The binder covers a face of the AlpA family phage regulatory protein from Alkanindiges illinoisensis made up of a short strand, neighbouring loops and strands, and the edge of a helix.

Target sequence: MQHNTLPSGANIRFMRLPEVLARYPVSRSSWWRGIKAGQYPKPYKLSANVTAWLESDIESFLQSLANQQGAGHE

Starting nanobody (VHH): EVQLQASGGGFVQPGGSLRLSCAASGSTSSIELMGWFRQAPGKEREFVSAIRWRGDDSSYYADSVKGRFTISRDNSKNTVYLQMNSLRAEDTATYYCAPMRRTTYPDADDYWGQGTQVTVSS

Predicted starting complex, target first:
């Protein structure tokens, strides 16, 4: 869906959990455990029942994995 | 701690406009995103719009308000604005502003304080 945004501003995009897991396929429980451990990007709470991740945070996380040189953190 | 107060609500006819303000008191140095939310009687709170507080002013709009509402900020006044145009009856709600918070839990609760009433009625 196309939407009207500020003429010069970049758009923020939010991703819900199914979309995140399509990009980085782990189980839901593993994803939340990794967030608590500081391994994965933290989301925002948009409403009482809606939690979402900034697309930019997910892209940065995926890029950081692609940039690793083989000696990773455990 | 930062505190946010929404203001600028009122009564308008369909098709009218209002500009809401959200003034921050205290330090905003830890805030990444500011958000506007609304709640109509008998409905769940709805996320309306967000703006990046520092750096560029990237923004987000819910589908229900795209093309009609514009979020903006003035960091020299520690203030976020929501320009609401082409108002409709379904925009009637109490509007809240809050710093958007990161969470490590799927169901974490938040508190947004008092809001400002917008009523769109002919």
């Amino acid at each position: 869906m196309q939407h009207n945004t500020l003429p010069s501003g970049a758009n923020i995009r939010f991703m819900r959990l199914p979309e995140v897991l399509a990009r980085y396929p782990v189980s839901r429980s593993s994803w939340w455990r990794g967030i608590k451990a500081g391994q994965y990007p933290k989301p925002y709470k948009l409403s009482a029942n809606v939690t979402a991740w900034l697309e930019s945070d997910i892209e940065s996380f995926l890029q950081s994995l692609a940039n690793q040189q083989g000696a990773g953190h455990e | 701690e930062v505190q946010l107060q929404a203001s600028g609500g009122g009564f308008v006819q369909p098709g009218g406009s209002l500009r809401l303000s959200c003034a921050a008191s205290g330090s905003t140095s830890s805030i990444e995103l500011m958000g506007w939310f609304r709640q109509a009687p008998g409905k769940e709170r709805e996320f309306v719009s967000a703006i990046r507080w520092r750096g560029d002013d990237s923004s987000y709009y819910a589908d229900s308000v795209k093309g009609r509402f514009t979020i903006s900020r003035d960091n020299s006044k520690n203030t976020v604005y929501l320009q609401m145009n082409s108002l409709r009856a379904e925009d009637t709600a109490t509007y809240y502003c809050a710093p958007m918070r990161r969470t490590t839990y799927p169901d974490a609760d938040d508190y947004w304080g008092q809001g400002t009433q917008v009523t769109v009625s002919s």

Numbering runs sequentially along each chain, with no antibody scheme, and residues are the binder's unless marked as the target's. Every structure and outcome here is a model's prediction, untested at the bench.

## Trial 1: two CDR3 threonines

T103->V and T104->V came together. T103 shared a backbone hydrogen bond with target P43, and T104 lay against target I35 and K42. Versus the starting design, the pair was predicted to bind better and was carried forward.

Those contacts survived, V103 added packing on target K45, and R101 gained a backbone bond to that lysine. Valine is shaped like threonine but has no hydroxyl, which probably suited the isoleucine and the hydrocarbon stems of the lysines.

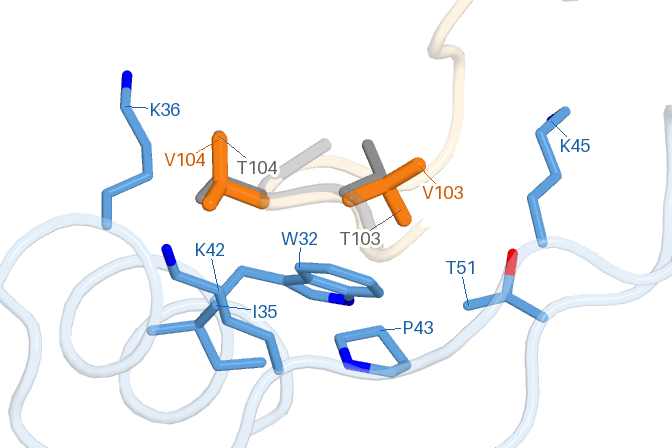
T103->V and T104->V near target I35, K42, P43 and K45, with old side chains gray, new ones orange and target residues blue. Throughout, dashed lines are the polar contacts of just the one model drawn; the text follows the consensus of the predictions, so the two can differ.

## Trial 2: CDR1 and both ends of CDR3

E32->G, R101->Y and D110->M changed a hydrogen-bond partner of target Y44, a backbone partner of target K45, and a residue that only grazed that lysine. The predicted call was worse than the best design so far.

M110 packed along target K45, L46 and S47, but both hydrogen bonds disappeared. Their loss may have outweighed the new packing.

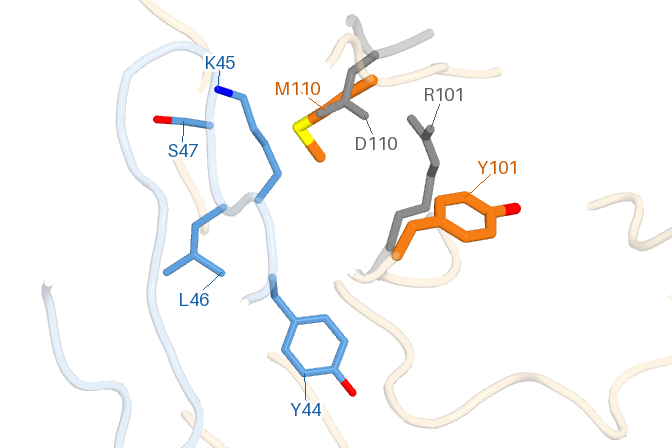
D110->M and R101->Y beside target Y44, K45, L46 and S47.

## Trial 3: CDR2 serines and CDR3

The mutations were S58->G, S59->Y, R101->G and P106->I. S58 packed on target A10 and I12, S59 paired with their backbone, R101 bonded to target K45, and P106 touched target W32 and K45. With these introduced, predicted binding declined.

Y59 kept the pairing, but G58 gave up its packing and both backbone bonds to target K45 vanished. Two new glycines and one less proline may have loosened the loops.

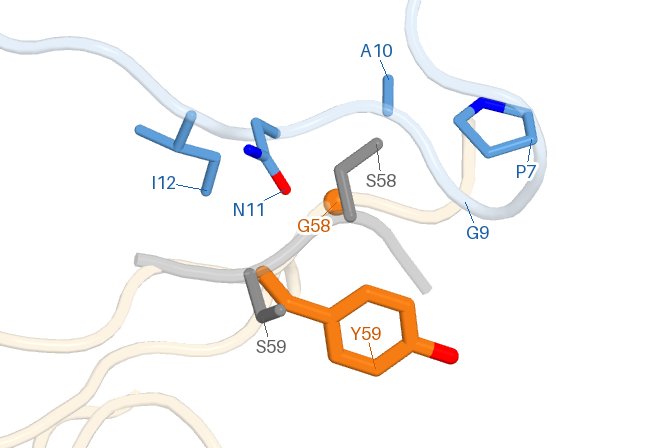
S58->G and S59->Y beside target G9, A10 and I12.

## Trial 4: around target Y44

E32->G and R101->Y returned, now with R102->P. Besides the bonds made by E32 and R101, this touched those of R102, which hydrogen-bonded to target K42 and Y44 and formed a salt bridge with target D57. The set was flagged as probably far looser than the best design so far.

No reliable pose emerged. Removing so many neighbouring polar contacts at once may have left the loop unanchored.

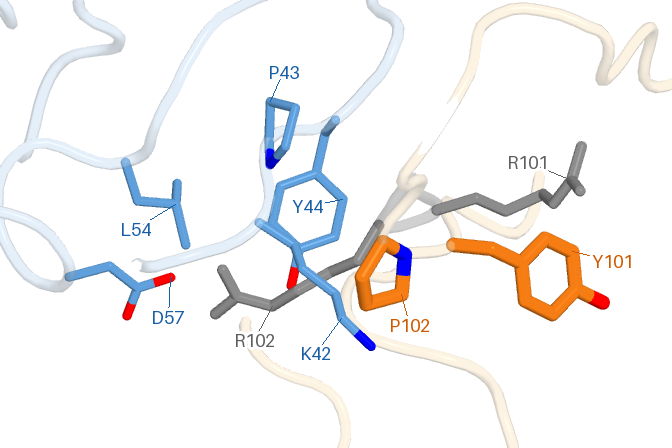
R102->P and R101->Y near target K42, Y44 and D57.

## Trial 5: CDR1 and three CDR3 sites

S30->G, R102->P, Y105->S and D110->M were combined. S30 had no stable contact, R102 held its polar network, Y105 brushed target W32, and D110 brushed target K45. Binding was predicted to strengthen, and all four were carried forward.

P102 packed on target K42 and Y44, M110 lay along target K45 to S47, and R52 gained a hydrogen bond to target S56. Nonpolar packing and a stiffer loop plausibly made up for the bonds lost at 32, 101 and 102. P102 and M110 had each appeared in a losing set, so context mattered.

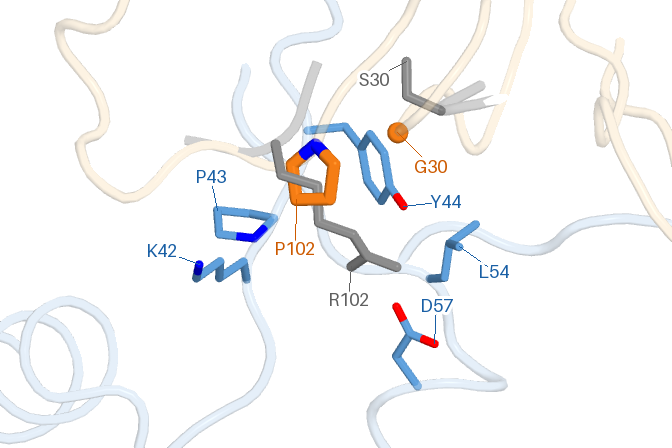
R102->P and S30->G, with target K42, Y44 and D57.

## Trial 6: one site in each CDR

S29->F, D57->R and R101->Y replaced a residue with no lasting contact, a hydrogen-bond partner of target S8, and one now skimming target P43 and Y44. Versus the best design so far, the variant was predicted to bind about equally well and was not kept.

R57 lost the bond, and neither aromatic ring found anything to pack on. These sites seemed peripheral, though opposing effects could have cancelled.

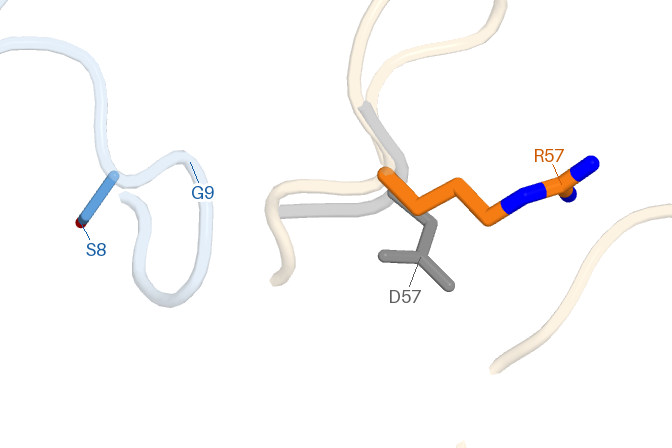
D57->R beside target S8 and G9.

## Trial 7: three acidic residues

E32->G, D57->R and D109->P each removed a carboxylate. E32 rested on target Y44, D57 bonded to target S8, and D109 had no steady partner. The predicted call was better, and this became the best design so far.

The new residues hardly touched the target, so contacts do not explain the gain. Loop shape or reduced negative charge might.

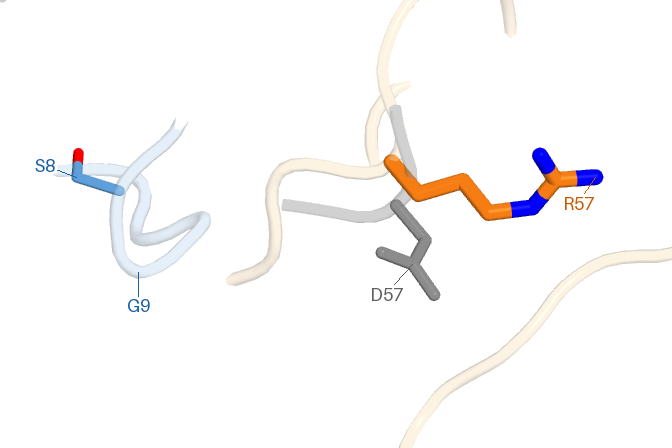
D57->R with target S8 and G9.

## Trial 8: CDR2 and mid-CDR3

S58->E and S59->Y altered the contacts with target A10 and I12, while P102->R and V104->L altered packing on target K42, Y44 and I35. With all four introduced, predicted binding fell.

R102 recovered its salt bridge and L104 reached target K36. However, CDR2 let go of target A10 and R52 lost its bond to target S56, possibly because the larger residues fitted poorly together.

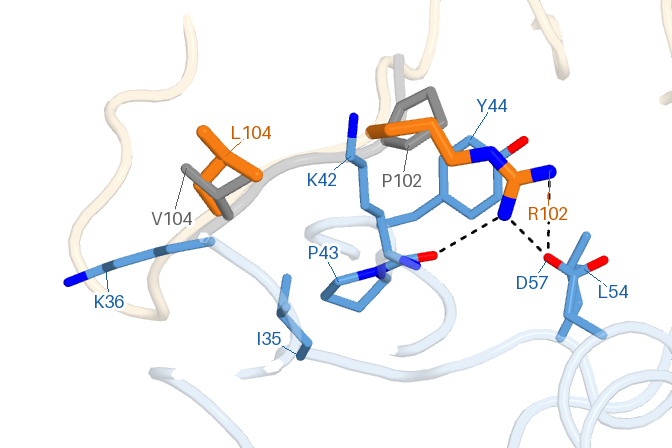
P102->R and V104->L near target I35, K36, K42 and D57.

## Trial 9: CDR3 positions 101 and 105

R101->K and S105->I changed light contacts, the first with target P43 and Y44, the second with target W32 and K45. The pair was flagged as probably much looser than the best design so far.

Both new residues stayed marginal, and the contacts offer no explanation. A branched side chain at 105 may have strained the loop.

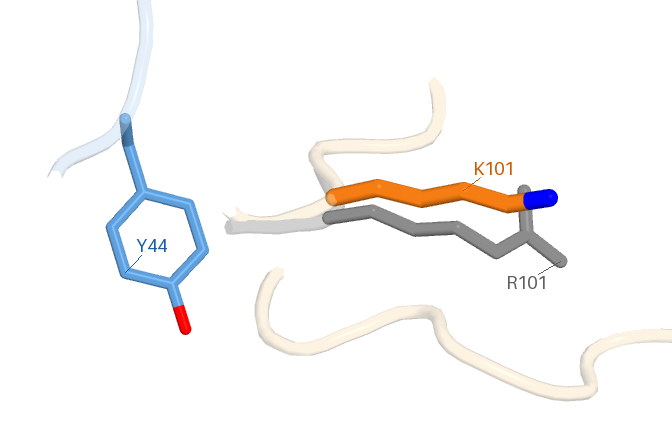
R101->K beside target Y44.

## Trial 10: CDR2 and position 101

The mutations were R52->K, S58->I and R101->I. R52 bonded to target S56, S58 sat against target A10 and I12, and R101 made little contact. Binding was predicted to weaken sharply.

K52 missed the hydrogen bond, I58 touched only target I12, and S59 lost its backbone bond to that residue. Bulk at 58 may have disturbed the pairing.

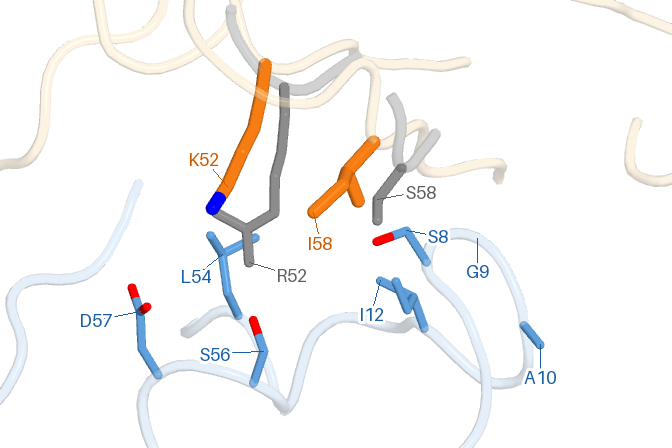
R52->K and S58->I near target A10, I12, L54 and S56.

## Trial 11: along the target strand

G32->S, P102->R, V104->T and M110->F were combined. G32 grazed target Y44, P102 packed on target K42 and Y44, V104 on target I35 and K42, and M110 on target K45 to S47. Versus the best design so far, predicted binding was far worse.

The packing remained, S32 bonded to target Y44, and R102 rebuilt its network. Contacts alone do not explain this, though burying polar groups may have cost more than their bonds returned.

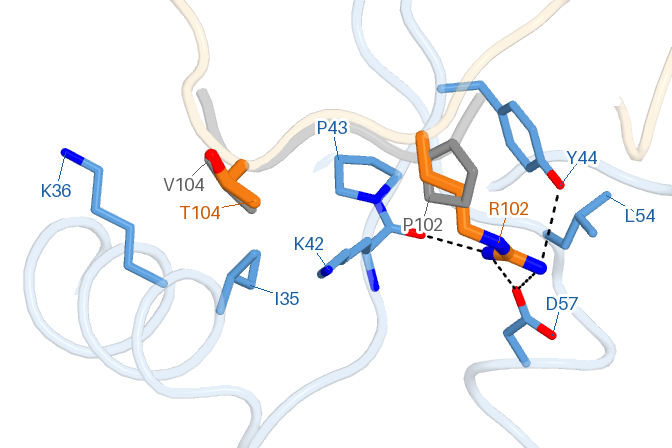
P102->R and V104->T near target I35, K42, Y44 and D57.

## Trial 12: either side of V103

P102->S and V104->L changed the residues packing on target K42, Y44 and I35. The predicted call was worse.

S102 kept the same partners and L104 added target K36. The cost may have lain in losing proline's rigidity or valine's compact shape.

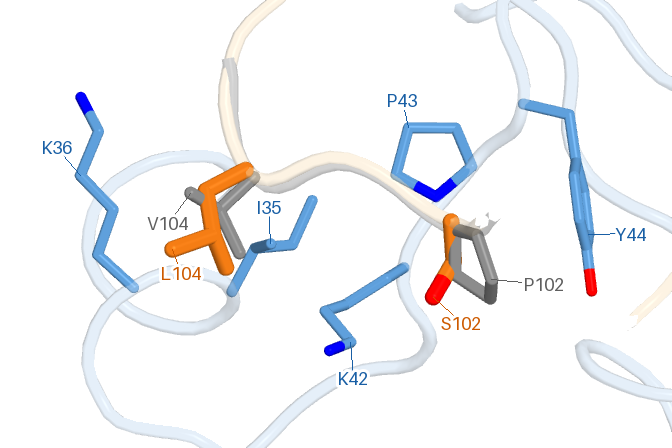
P102->S and V104->L beside target I35, K36, K42 and Y44.

## Trial 13: all three CDRs

The set was G32->S, R57->T, S59->R and P102->N. G32 and R57 were barely in contact, S59 paired with target A10 and I12, and P102 rested on target K42 and Y44. With these introduced, predicted binding dropped steeply.

R59 kept the pairing, and N102 hydrogen-bonded to target K42 and Y44. Again, extra bonds did not rescue a variant without the proline, perhaps because the loop was less constrained.

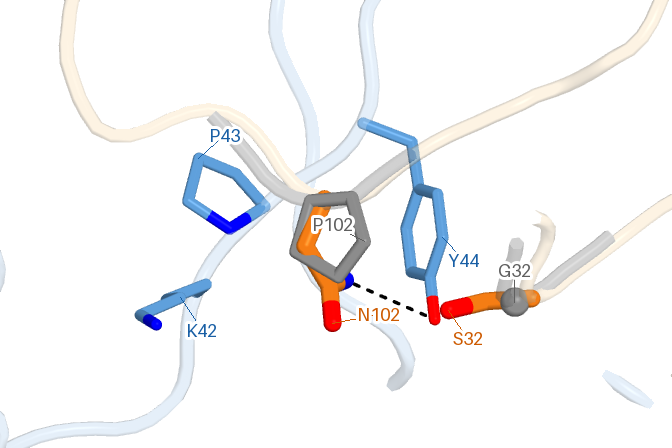
P102->N and G32->S beside target K42, P43 and Y44.

## Trial 14: four compact residues

G32->A, A50->T, S59->I and V104->P were combined. G32 and A50 skimmed target Y44 and I12 respectively, S59 made its backbone pairing, and V104 packed on target I35 and K42. The set was flagged as probably looser than the best design so far.

T50 reached target F14 and I59 kept the pairing, but P104 made only glancing contact and M110 left target L46. Weaker CDR3 packing was a plausible cause.

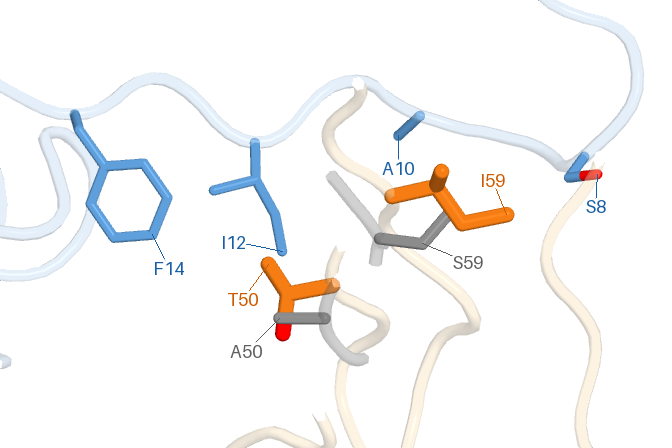
S59->I and A50->T near target A10, I12 and F14.

## Trial 15: aromatics in CDR3

P102->F and V103->W replaced the residues lying along target K42 to K45, including the backbone partner of target P43. Binding was predicted to weaken greatly.

The complex could not be placed with confidence. Two large rings probably did not fit where the backbones ran so close.

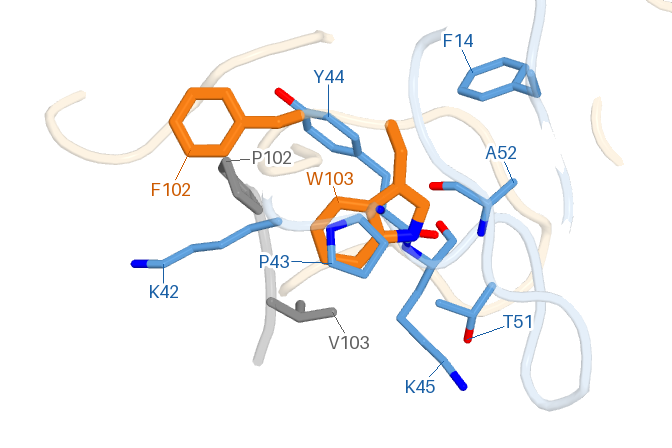
P102->F and V103->W laid onto the earlier pose, near target K42, P43, Y44 and K45.

## Trial 16: flanking target K42

P102->L and V104->G changed two residues that touched target K42, along with target Y44 and I35 respectively. Versus the best design so far, the pair was predicted to bind far worse.

L102 still packed, but G104 lost steady contact, the pose moved, and F47 left target F14 and L46. V104 may have been anchoring the loop against the helix.

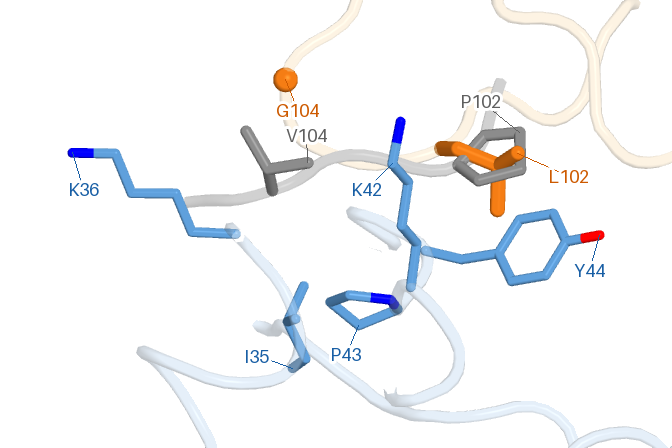
P102->L and V104->G beside target I35, K42 and Y44.

## Trial 17: smaller side chains

L33->A and S105->G trimmed a leucine packed on target F14 and Y44 and a serine brushing target W32 and K45. The predicted call was far worse.

A33 scarcely reached target Y44, and the binder shifted, breaking the bonds from R52 to target S56 and S59 to target I12. The leucine probably filled important space between the aromatic rings, though G105 may have contributed.

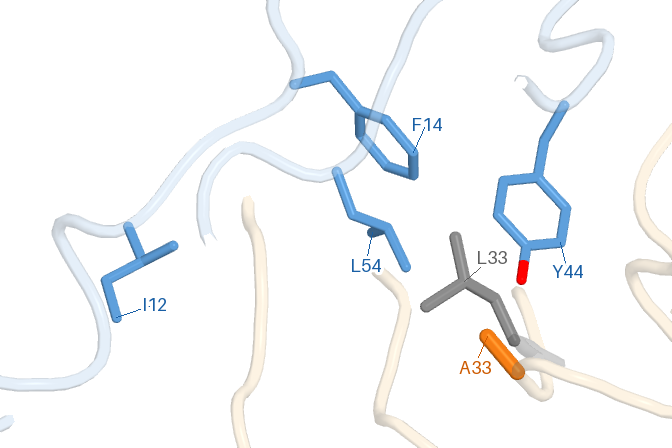
L33->A near target I12, F14, Y44 and L54.

## Trial 18: CDR3 positions 102 and 105

P102->Y and S105->L replaced the proline on target K42 and Y44 and the serine near target W32. With both introduced, predicted binding declined heavily.

No dependable pose was found. As in trial 15, an aromatic ring at 102 may have been too bulky, but it was never tested alone.

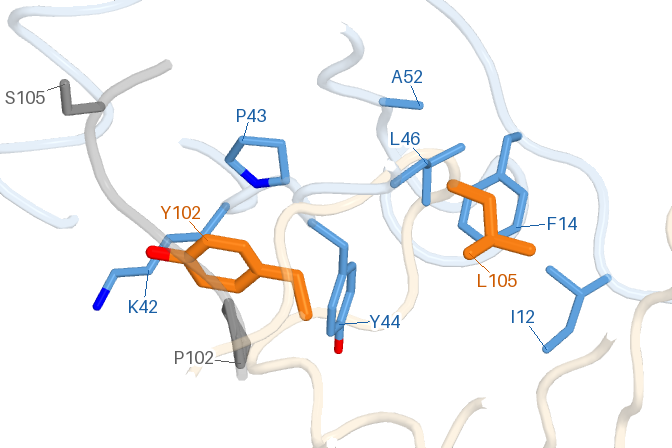
P102->Y and S105->L laid onto the earlier pose, near target K42, P43 and Y44.

## What this target wants

The best design overall came from trial 7 and also carried the mutations of trials 1 and 5. It was predicted to bind far better than the start, with a confidently modelled interface.

Final sequence: EVQLQASGGGFVQPGGSLRLSCAASGSTSGIGLMGWFRQAPGKEREFVSAIRWRGDRSSYYADSVKGRFTISRDNSKNTVYLQMNSLRAEDTATYYCAPMRPVVSPDAPMYWGQGTQVTVSS

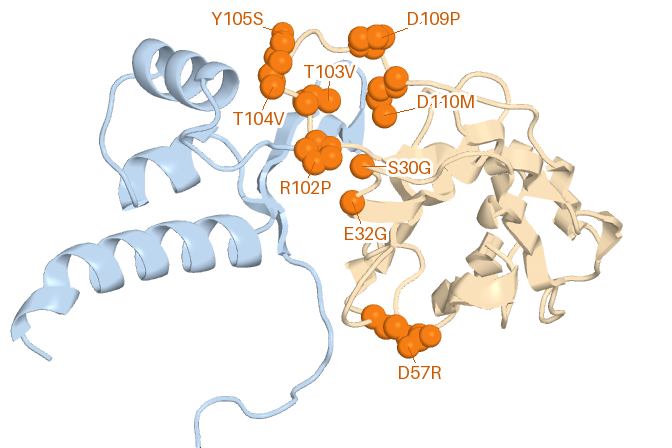
The final complex, with the target pale blue, the binder pale orange and side chains that differ from the start as orange spheres.

The predictions favor compact, nonpolar CDR3 residues along target K42 to K45: P102, V103 with its backbone bond to target P43, and V104 against target I35. M100 covers target Y44, P106 meets target W32, and M110 extends the packing to target L46 and S47. L33, F47 and Y60 supply larger hydrophobic side chains around target F14. In CDR2, the models favor a small serine at 58, backbone pairing from 59 to target A10 and I12, and R52 reaching target S56.

They argue against aromatic bulk at 102 and 103, shrinking L33 or V104, enlarging S58 or S105, and trading P102 for extra hydrogen bonds. Mutations always came in groups, so these preferences remain inferences.